Q: The target is a STAS/SEC14 domain-containing protein from Rhodocyclales.

Target sequence: MKFPAHGSAHIHREGQFLIAEIGGPWNAELIHYYRELMAEQVPAVAAQGPWGLILEIRGAALCPPEAVEGIRRGVVEHASNWRRICTAYVIAPDVEGYGVTDRVWRGIYAGIMPFDIFEHMADAREWTQRHLDAPPPA

Starting nanobody, numbered sequentially: EVQLVESGGGLVQPGGSLRLSCAASDYSLDDFGVGWYRQAPGKGREFVAAITDLGEAYYADSVKGRFTISRDNSKNTVYLQMNSLRAEDTAVYYCAAQDYRDTDKMYWGQGTQVTVSS

Predicted structure:
């Protein structure tokens, strides 16, 4: 039997949405892997216009300070250079740290781009589409 | 509706300094994250720096070490101290604010011109 050594991350594109799914503990290795996956996807979506990220968090949303710094760096880079205009997280109530970490997440994005947290993917998609339909002037 | 007013722009020589201010009228910024953006002619709007309602600061790589964002809640104002200015810093600078409890909306100021020229 093989035991997982780290968390997981997956990213796929749906038009001008990038949809990420992250599971497991938020450590430096997971954040590095996530950023590598984003770097592979972002140039293509950004070439077609402004885009939004939907990040589904599974298992745990508890984030050590070094992981927060990695997320911060990525958000600033994508807002500055790569046309990301909004971000939605999907966090179900059964995720460890649900509701406890919201202030940390909102603090990363406030002043940088519209951001909100949803329990359901459908609500996040609707919210993200609304921002894409009426983005701020470039 | 939050209305933001930027000030402190102007003409400055390379290597010089300017301090930008972003103040809100009729609303407290205590619970707001505030960011600075800039737009040079022919380019898109670029993130410069942001400060959370708790005072944590973030910077674009191009300005890190030269610019400092700060807030003074008693004056309802966010500042951008710009040191070691370069020609590429020439742009209109905009502040933007979001209430962390309702991050759906960003409020933008009208902008202030910064020109770095010999």
């Amino acid at each position: 039997m093989k035991f997982p050594a780290h968390g997981s991350a997956h990213i796929h594109r749906e038009g001008q949405f990038l949809i990420a799914e992250i599971g497991g503990p938020w450590n430096a290795e997971l954040i590095h892997y996530y950023r590598e996956l984003m770097a592979e996807q972002v140039p293509a979506v950004a070439a077609q216009g402004p885009w939004g990220l939907i990040l589904e968090i599974r298992g745990a949303a508890l984030c050590p300070p070094e992981a927060v710094e990695g997320i911060r760096r990525g958000v600033v880079e994508h807002a500055s250079n790569w046309r990301r205009i909004c971000t939605a997280y999907v966090i179900a109530p059964d995720v460890e740290g649900y509701g406890v970490t919201d202030r940390v997440w909102r603090g990363i994005y406030a002043g940088i781009m519209p951001f909100d947290i949803f329990e359901h993917m459908a609500d996040a998609r609707e919210w993200t589409q609304r921002h894409l339909d009426a983005p701020p002037p470039a | 509706e939050v209305q933001l007013v930027e000030s402190g722009g102007g003409l400055v020589q390379p290597g010089g300094s300017l301090r930008l201010s972003c103040a809100a009228s009729d609303y407290s910024l205590d619970d707001f994250g505030v960011g600075w953006y800039r737009q040079a002619p022919g380019k898109g709007r670029e993130f410069v720096a942001a400060i959370t309602d708790l005072g944590e600061a973030y910077y674009a790589d191009s300005v890190k070490g030269r610019f400092t964002i700060s807030r003074d809640n008693s004056k309802n104002t966010v500042y951008l101290q710009m040191n070691s200015l370069r020609a590429e810093d020439t742009a209109v600078y905009y502040c933007a604010a979001q209430d962390y409890r309702d991050t759906d909306k960003m409020y933008w100021g009208q902008g202030t011109q910064v020109t770095v020229s010999s």

A: The structures and every effect on binding are computed predictions, not measurements.

Q: What does D99T, in the binder's CDR3, do?

A: The modelled interface is essentially unchanged, so the starting design remains the parent sequence. Neither aspartate nor threonine keeps a lasting contact with the target, which may be why removing the charge matters so little.

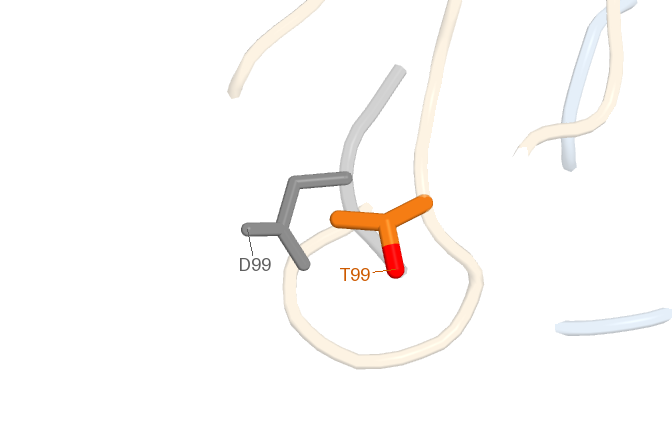
D99T has no target residue near enough to draw; close-ups show the old side chain in gray, the new in orange and target residues in blue. The close-ups each come from a single predicted structure, whose polar contacts are dashed; a bond that most other predictions lack is treated as absent in the text.

Q: And G33Y, in CDR1?

A: It is computed to be unfavorable and is dropped. Glycine only grazes the target's A110 and G111, and with tyrosine the binder has no reliable placement. Glycine has no side chain, so the ring may need more room than this spot offers.

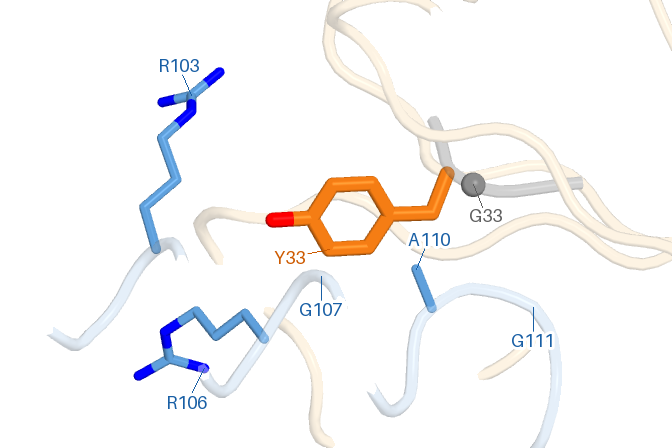
G33Y with target R103, R106, G107, A110 and G111.

Q: How does D53E fare in CDR2?

A: It comes out level in the prediction, and the parent sequence stays. Aspartate forms a salt bridge with the target's R103, whereas the longer glutamate just brushes it. Retaining a negative charge nearby may be enough.

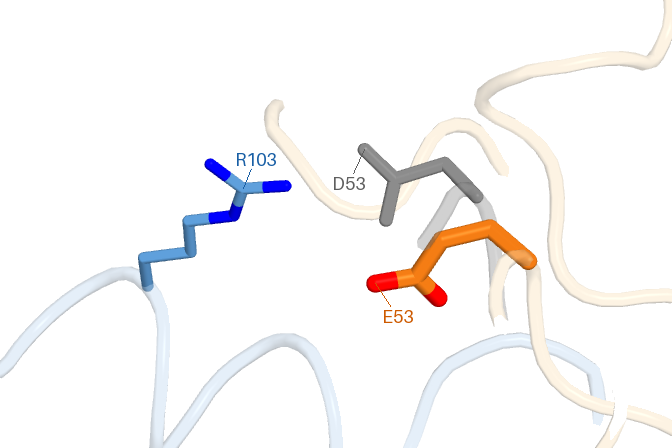
D53E beside target R103.

Q: What about G35V, in CDR1?

A: The modelled interface deteriorates, so glycine is kept. G35 lightly touches the target's G111, and the valine design cannot be positioned with confidence. A branched side chain could obstruct the close approach that two glycines allow.

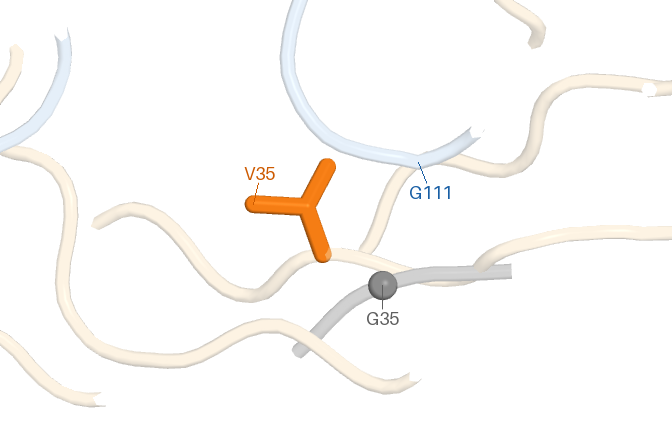
G35V beside target G111.

Q: What happens with T103D, in CDR3?

A: It comes out far behind in the prediction and is discarded. Threonine hydrogen-bonds to the target's R106 and lies against its F115, bonding to the F115 backbone as well, including through its own main chain. Aspartate leaves the binding mode uncertain. Although it could pair with arginine, it cannot donate a hydrogen bond as a hydroxyl does, which may matter here.

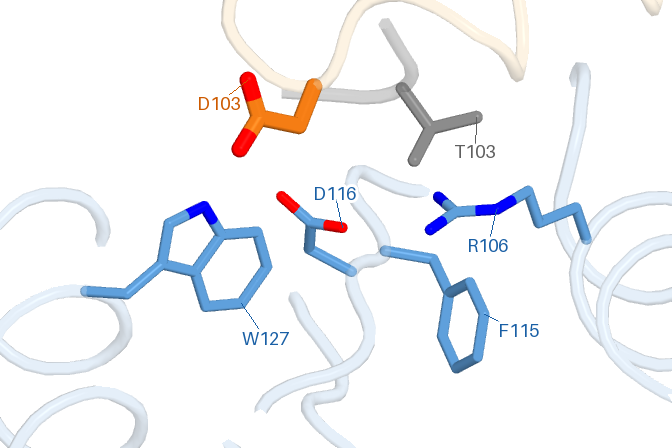
T103D overlaid on the parent's pose, with target R106, F115, D116 and W127.

Q: How about M106L, also in CDR3?

A: The substitution is computed to be unfavorable, and methionine stays. It rests against the target's G111, M113 and P114, while leucine yields no dependable complex. Both are hydrophobic, so shape is the likely difference: a flexible, unbranched chain may follow this loop more closely.

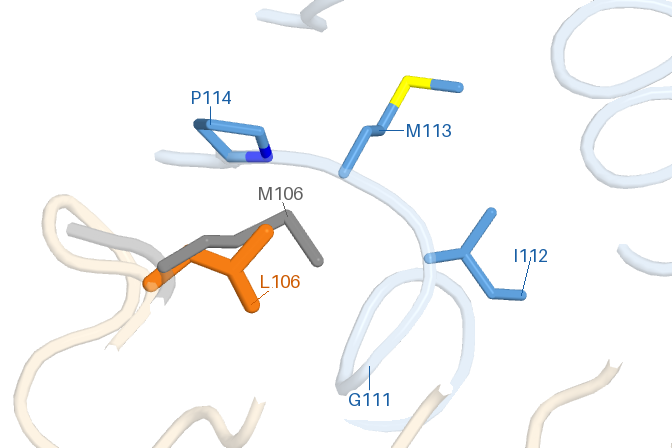
M106L with target G111, I112, M113 and P114.

Q: What does D104W do in the same loop?

A: This design comes out behind in the prediction and is set aside. Aspartate hydrogen-bonds to the target's W127 and H131, and with tryptophan the binder's position becomes unclear. The bulky indole probably cannot replace a compact hydrogen-bond acceptor.

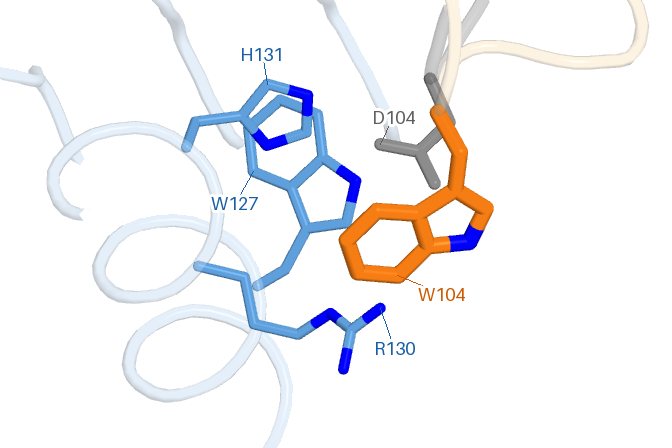
D104W with target W127, R130 and H131.

Q: And D104M?

A: The modelled interface deteriorates sharply, so aspartate remains. Methionine is poorly equipped for the bonds to the target's W127 and H131, and no trustworthy arrangement emerges. Since it is slimmer than tryptophan yet fares worse, bulk alone is an unlikely explanation. Both substitutions remove the carboxylate.

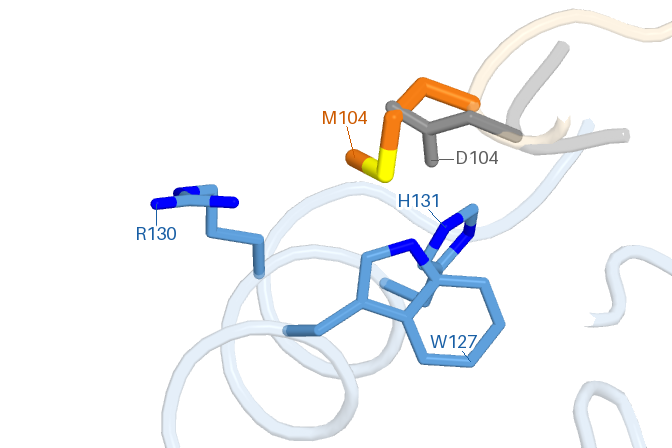
D104M with target W127, R130 and H131.

Q: What is the effect of Y58V, in CDR2?

A: It is computed to be favorable and becomes the parent sequence. Tyrosine lies against the target's R72 and V76 and hydrogen-bonds to R72. Valine keeps both packing contacts without the bond.

Elsewhere, the binder's A50 now meets target G111, and its Y100 trades a hydrogen bond to target R103 for contact with G107 and A110. Binder E56 loses its salt bridge to R72. The smaller side chain may let the surfaces settle together in a way that outweighs the lost polar contacts.

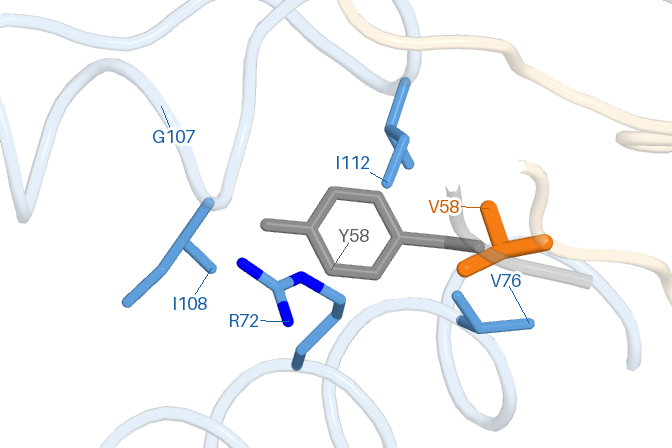
Y58V with target R72, V76, G107, I108 and I112.

Q: On that background, what does Q98L do in CDR3?

A: The modelled interface deteriorates, and glutamine is retained. It touches the target's A110 and hydrogen-bonds to the backbone of G111, I112 and M113. Leucine instead leans against M113 and P114, with no side-chain amide to bond to that backbone.

The binder's T103 also switches its hydrogen bond from target R106 to D116, and its Y100 leaves G107 and A110. New contacts from binder T52 to A110 and V58 to I112 apparently do not compensate. The target loop seems to need a polar partner here.

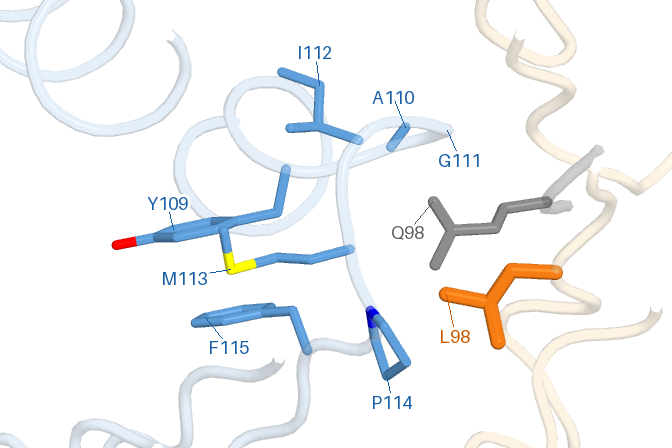
Q98L with the target stretch from Y109 to F115.

Q: And Y100L, further along CDR3?

A: It comes out ahead in the prediction and joins Y58V in the parent sequence. Tyrosine contacts the target's G107 and A110, while leucine keeps A110 and nestles against R103 and R106. Arginine has a hydrocarbon stem beneath its charged tip, which may suit a compact aliphatic neighbor.

Binder E56 also gains a backbone hydrogen bond with target R72, while the binder's F47 and W108 lose contact with target S80 and P136, respectively.

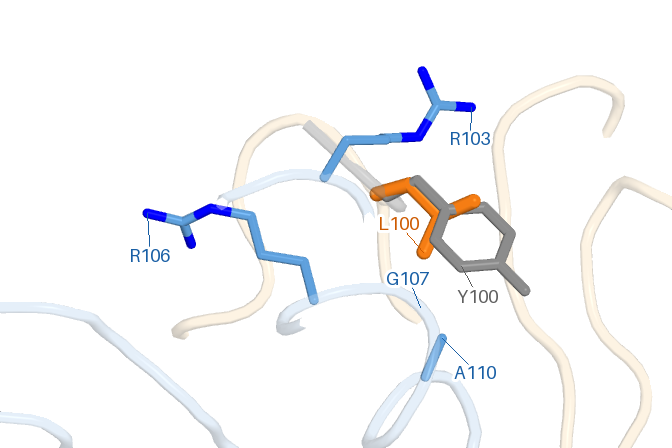
Y100L with target R103, R106, G107 and A110.

Q: What comes of M106Q?

A: It is computed to be strongly unfavorable and is not kept. In the parent sequence, methionine covers the target's I112, M113 and P114. With glutamine, similar in length but polar, the prediction settles on no clear complex. Together with the leucine result, this suggests the position needs both nonpolar character and methionine's shape.

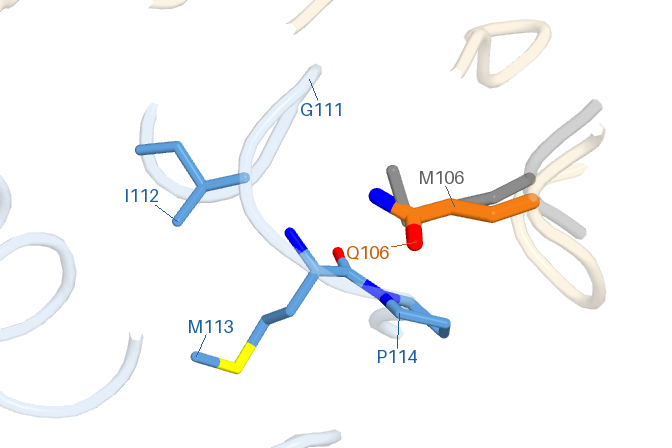
M106Q with target G111, I112, M113 and P114.

Q: Back in CDR1, how does G33K fare?

A: The design falls far behind in the prediction, so glycine stays. Its faint contact with the target's A110 and G111 gives way to an uncertain binding mode. Lysine may crowd the site, as tyrosine may, and it also brings a positive charge toward the target's R106.

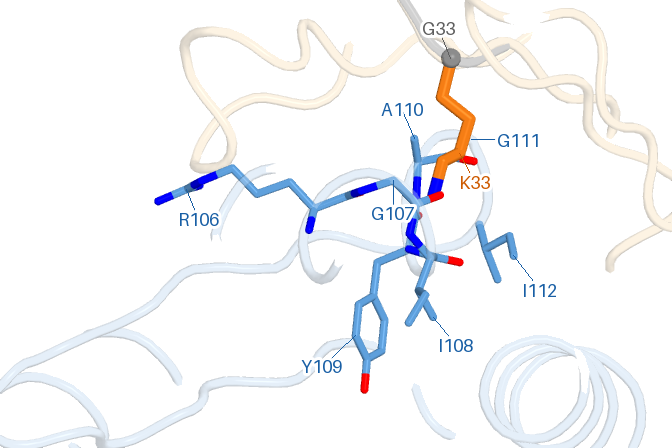
G33K overlaid on the parent's pose, with the target stretch from R106 to I112.

Q: What about T103V?

A: The modelled interface deteriorates greatly, and threonine is kept. It both touches and hydrogen-bonds to the target's R106 and F115, whereas the valine design has no reliable placement. Valine has nearly the same shape, with a methyl replacing the hydroxyl. This result and the aspartate one both point to the hydroxyl as important.

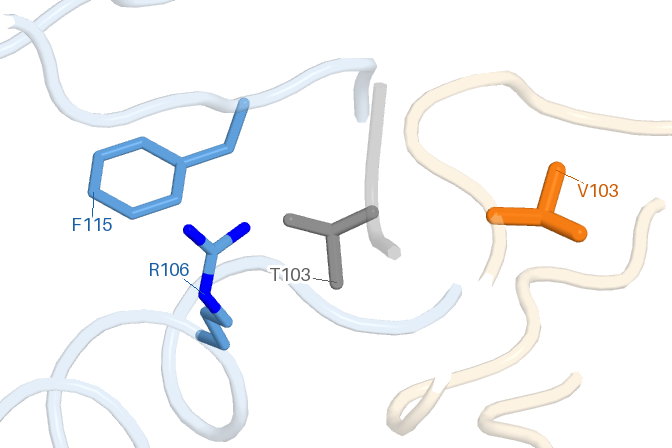
T103V overlaid on the parent's pose, with target R106 and F115.

Q: And D53T?

A: This substitution is computed to be unfavorable and is left out. The salt bridge to the target's R103 disappears, and threonine finds no lasting partner. Binder L100 also loses target A110 and binder E56 its bond with R72, though binder Y37 gains packing with I112. Since glutamate is tolerated, negative charge seems useful here in this parent sequence.

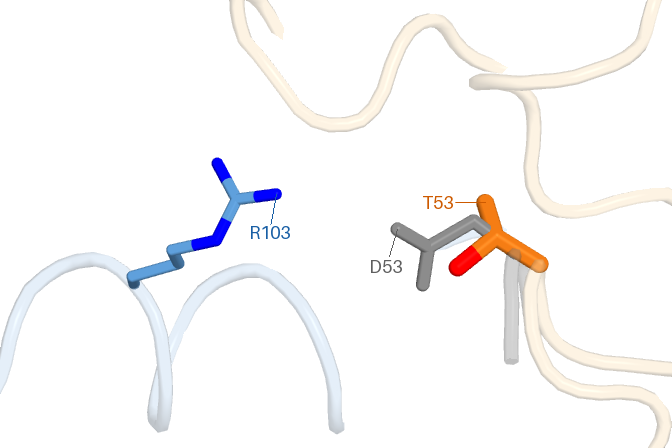
D53T beside target R103.

Q: What does G33A do?

A: The modelled interface improves, and the substitution enters the parent sequence. Where glycine only skims the target's A110 and G111, alanine's methyl sits against A110, plausibly filling a gap too small for tyrosine or lysine.

The binder's framework gains contacts too: Y37 with target I112, E46 with S80, and F47 with A79 through a hydrogen bond between backbones. Meanwhile, binder D53 and L100 both lose target R103, and binder E56 loses its bond with R72. The D53 salt bridge therefore appears dispensable in this arrangement.

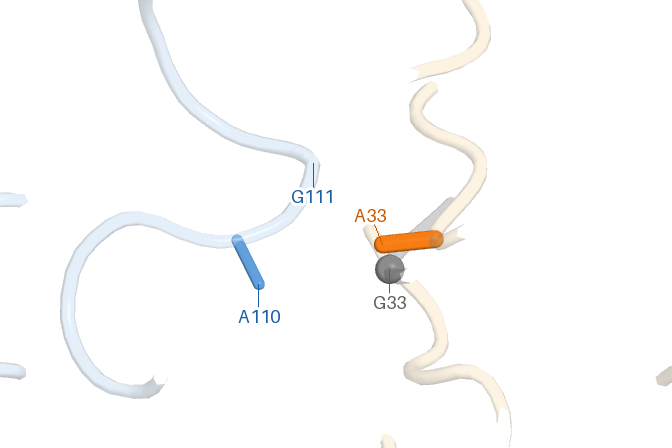
G33A with target A110 and G111.

Q: How does G35D turn out?

A: It lands far behind in the prediction and is rejected. Glycine lies just within reach of the target's G111, and aspartate leaves the complex poorly defined. As with valine, space is probably lacking, and burying a charge could add to the cost.

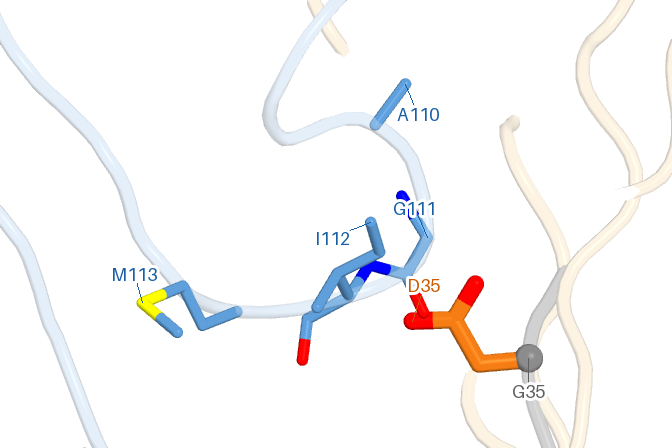
G35D overlaid on the parent's pose, with target A110, G111, I112 and M113.

Q: And A33L?

A: Leucine is computed to be strongly unfavorable, so alanine stays. The methyl fits against the target's A110, but with leucine no convincing placement is found. Tyrosine, lysine and leucine differ in chemistry and all fall behind, suggesting a size limit, although the contacts do not explain why tyrosine costs the least.

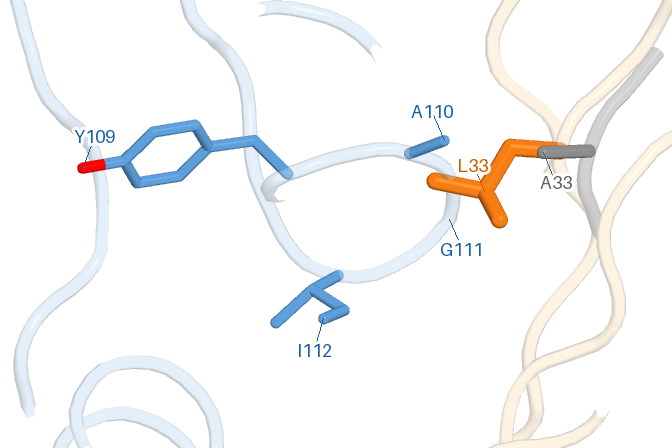
A33L overlaid on the parent's pose, with target Y109, A110, G111 and I112.

Q: Which design is best overall?

A: The one combining G33A, Y58V and Y100L. It comes out far ahead of the start in the prediction, with a confidently modelled interface.

Final sequence: EVQLVESGGGLVQPGGSLRLSCAASDYSLDDFAVGWYRQAPGKGREFVAAITDLGEAVYADSVKGRFTISRDNSKNTVYLQMNSLRAEDTAVYYCAAQDLRDTDKMYWGQGTQVTVSS

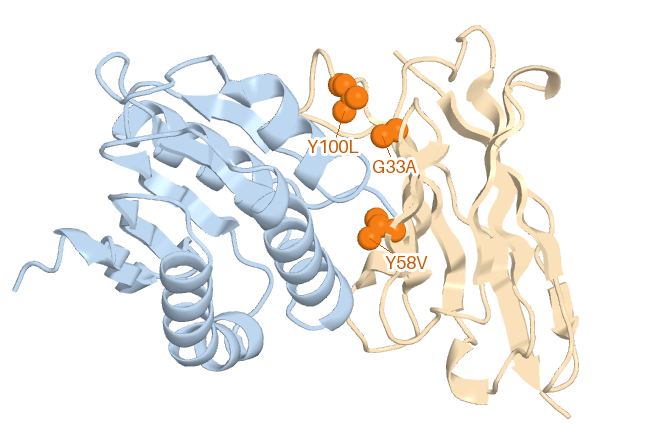
The whole final complex, with the target in pale blue, the binder in pale orange and side chains that differ from the start as orange spheres.

Q: What does this target want from a binder?

A: The predictions favor a close fit around the target's stretch from A110 to F115. On the binder, that means alanine at 33, glycine at 35 and a flexible, nonpolar methionine at 106. They favor compact aliphatic residues over tyrosine at 58 and 100, with valine facing target R72 and V76 and leucine facing A110.

They also favor specific polar groups: the binder's Q98 amide for the target loop's backbone, its T103 hydroxyl near R106 and F115, and its D104 carboxylate near W127 and H131. Binder framework residues Y37 and F47 add contact around target I112, though neither is varied. Binder position 99 tolerates threonine, and an acid at 53 seems helpful, at least before G33A.

The changes to avoid, by these predictions, are anything larger than alanine at 33, added bulk at 35, a branched or polar replacement at 106, and loss of the hydrogen-bonding groups at 98, 103 and 104.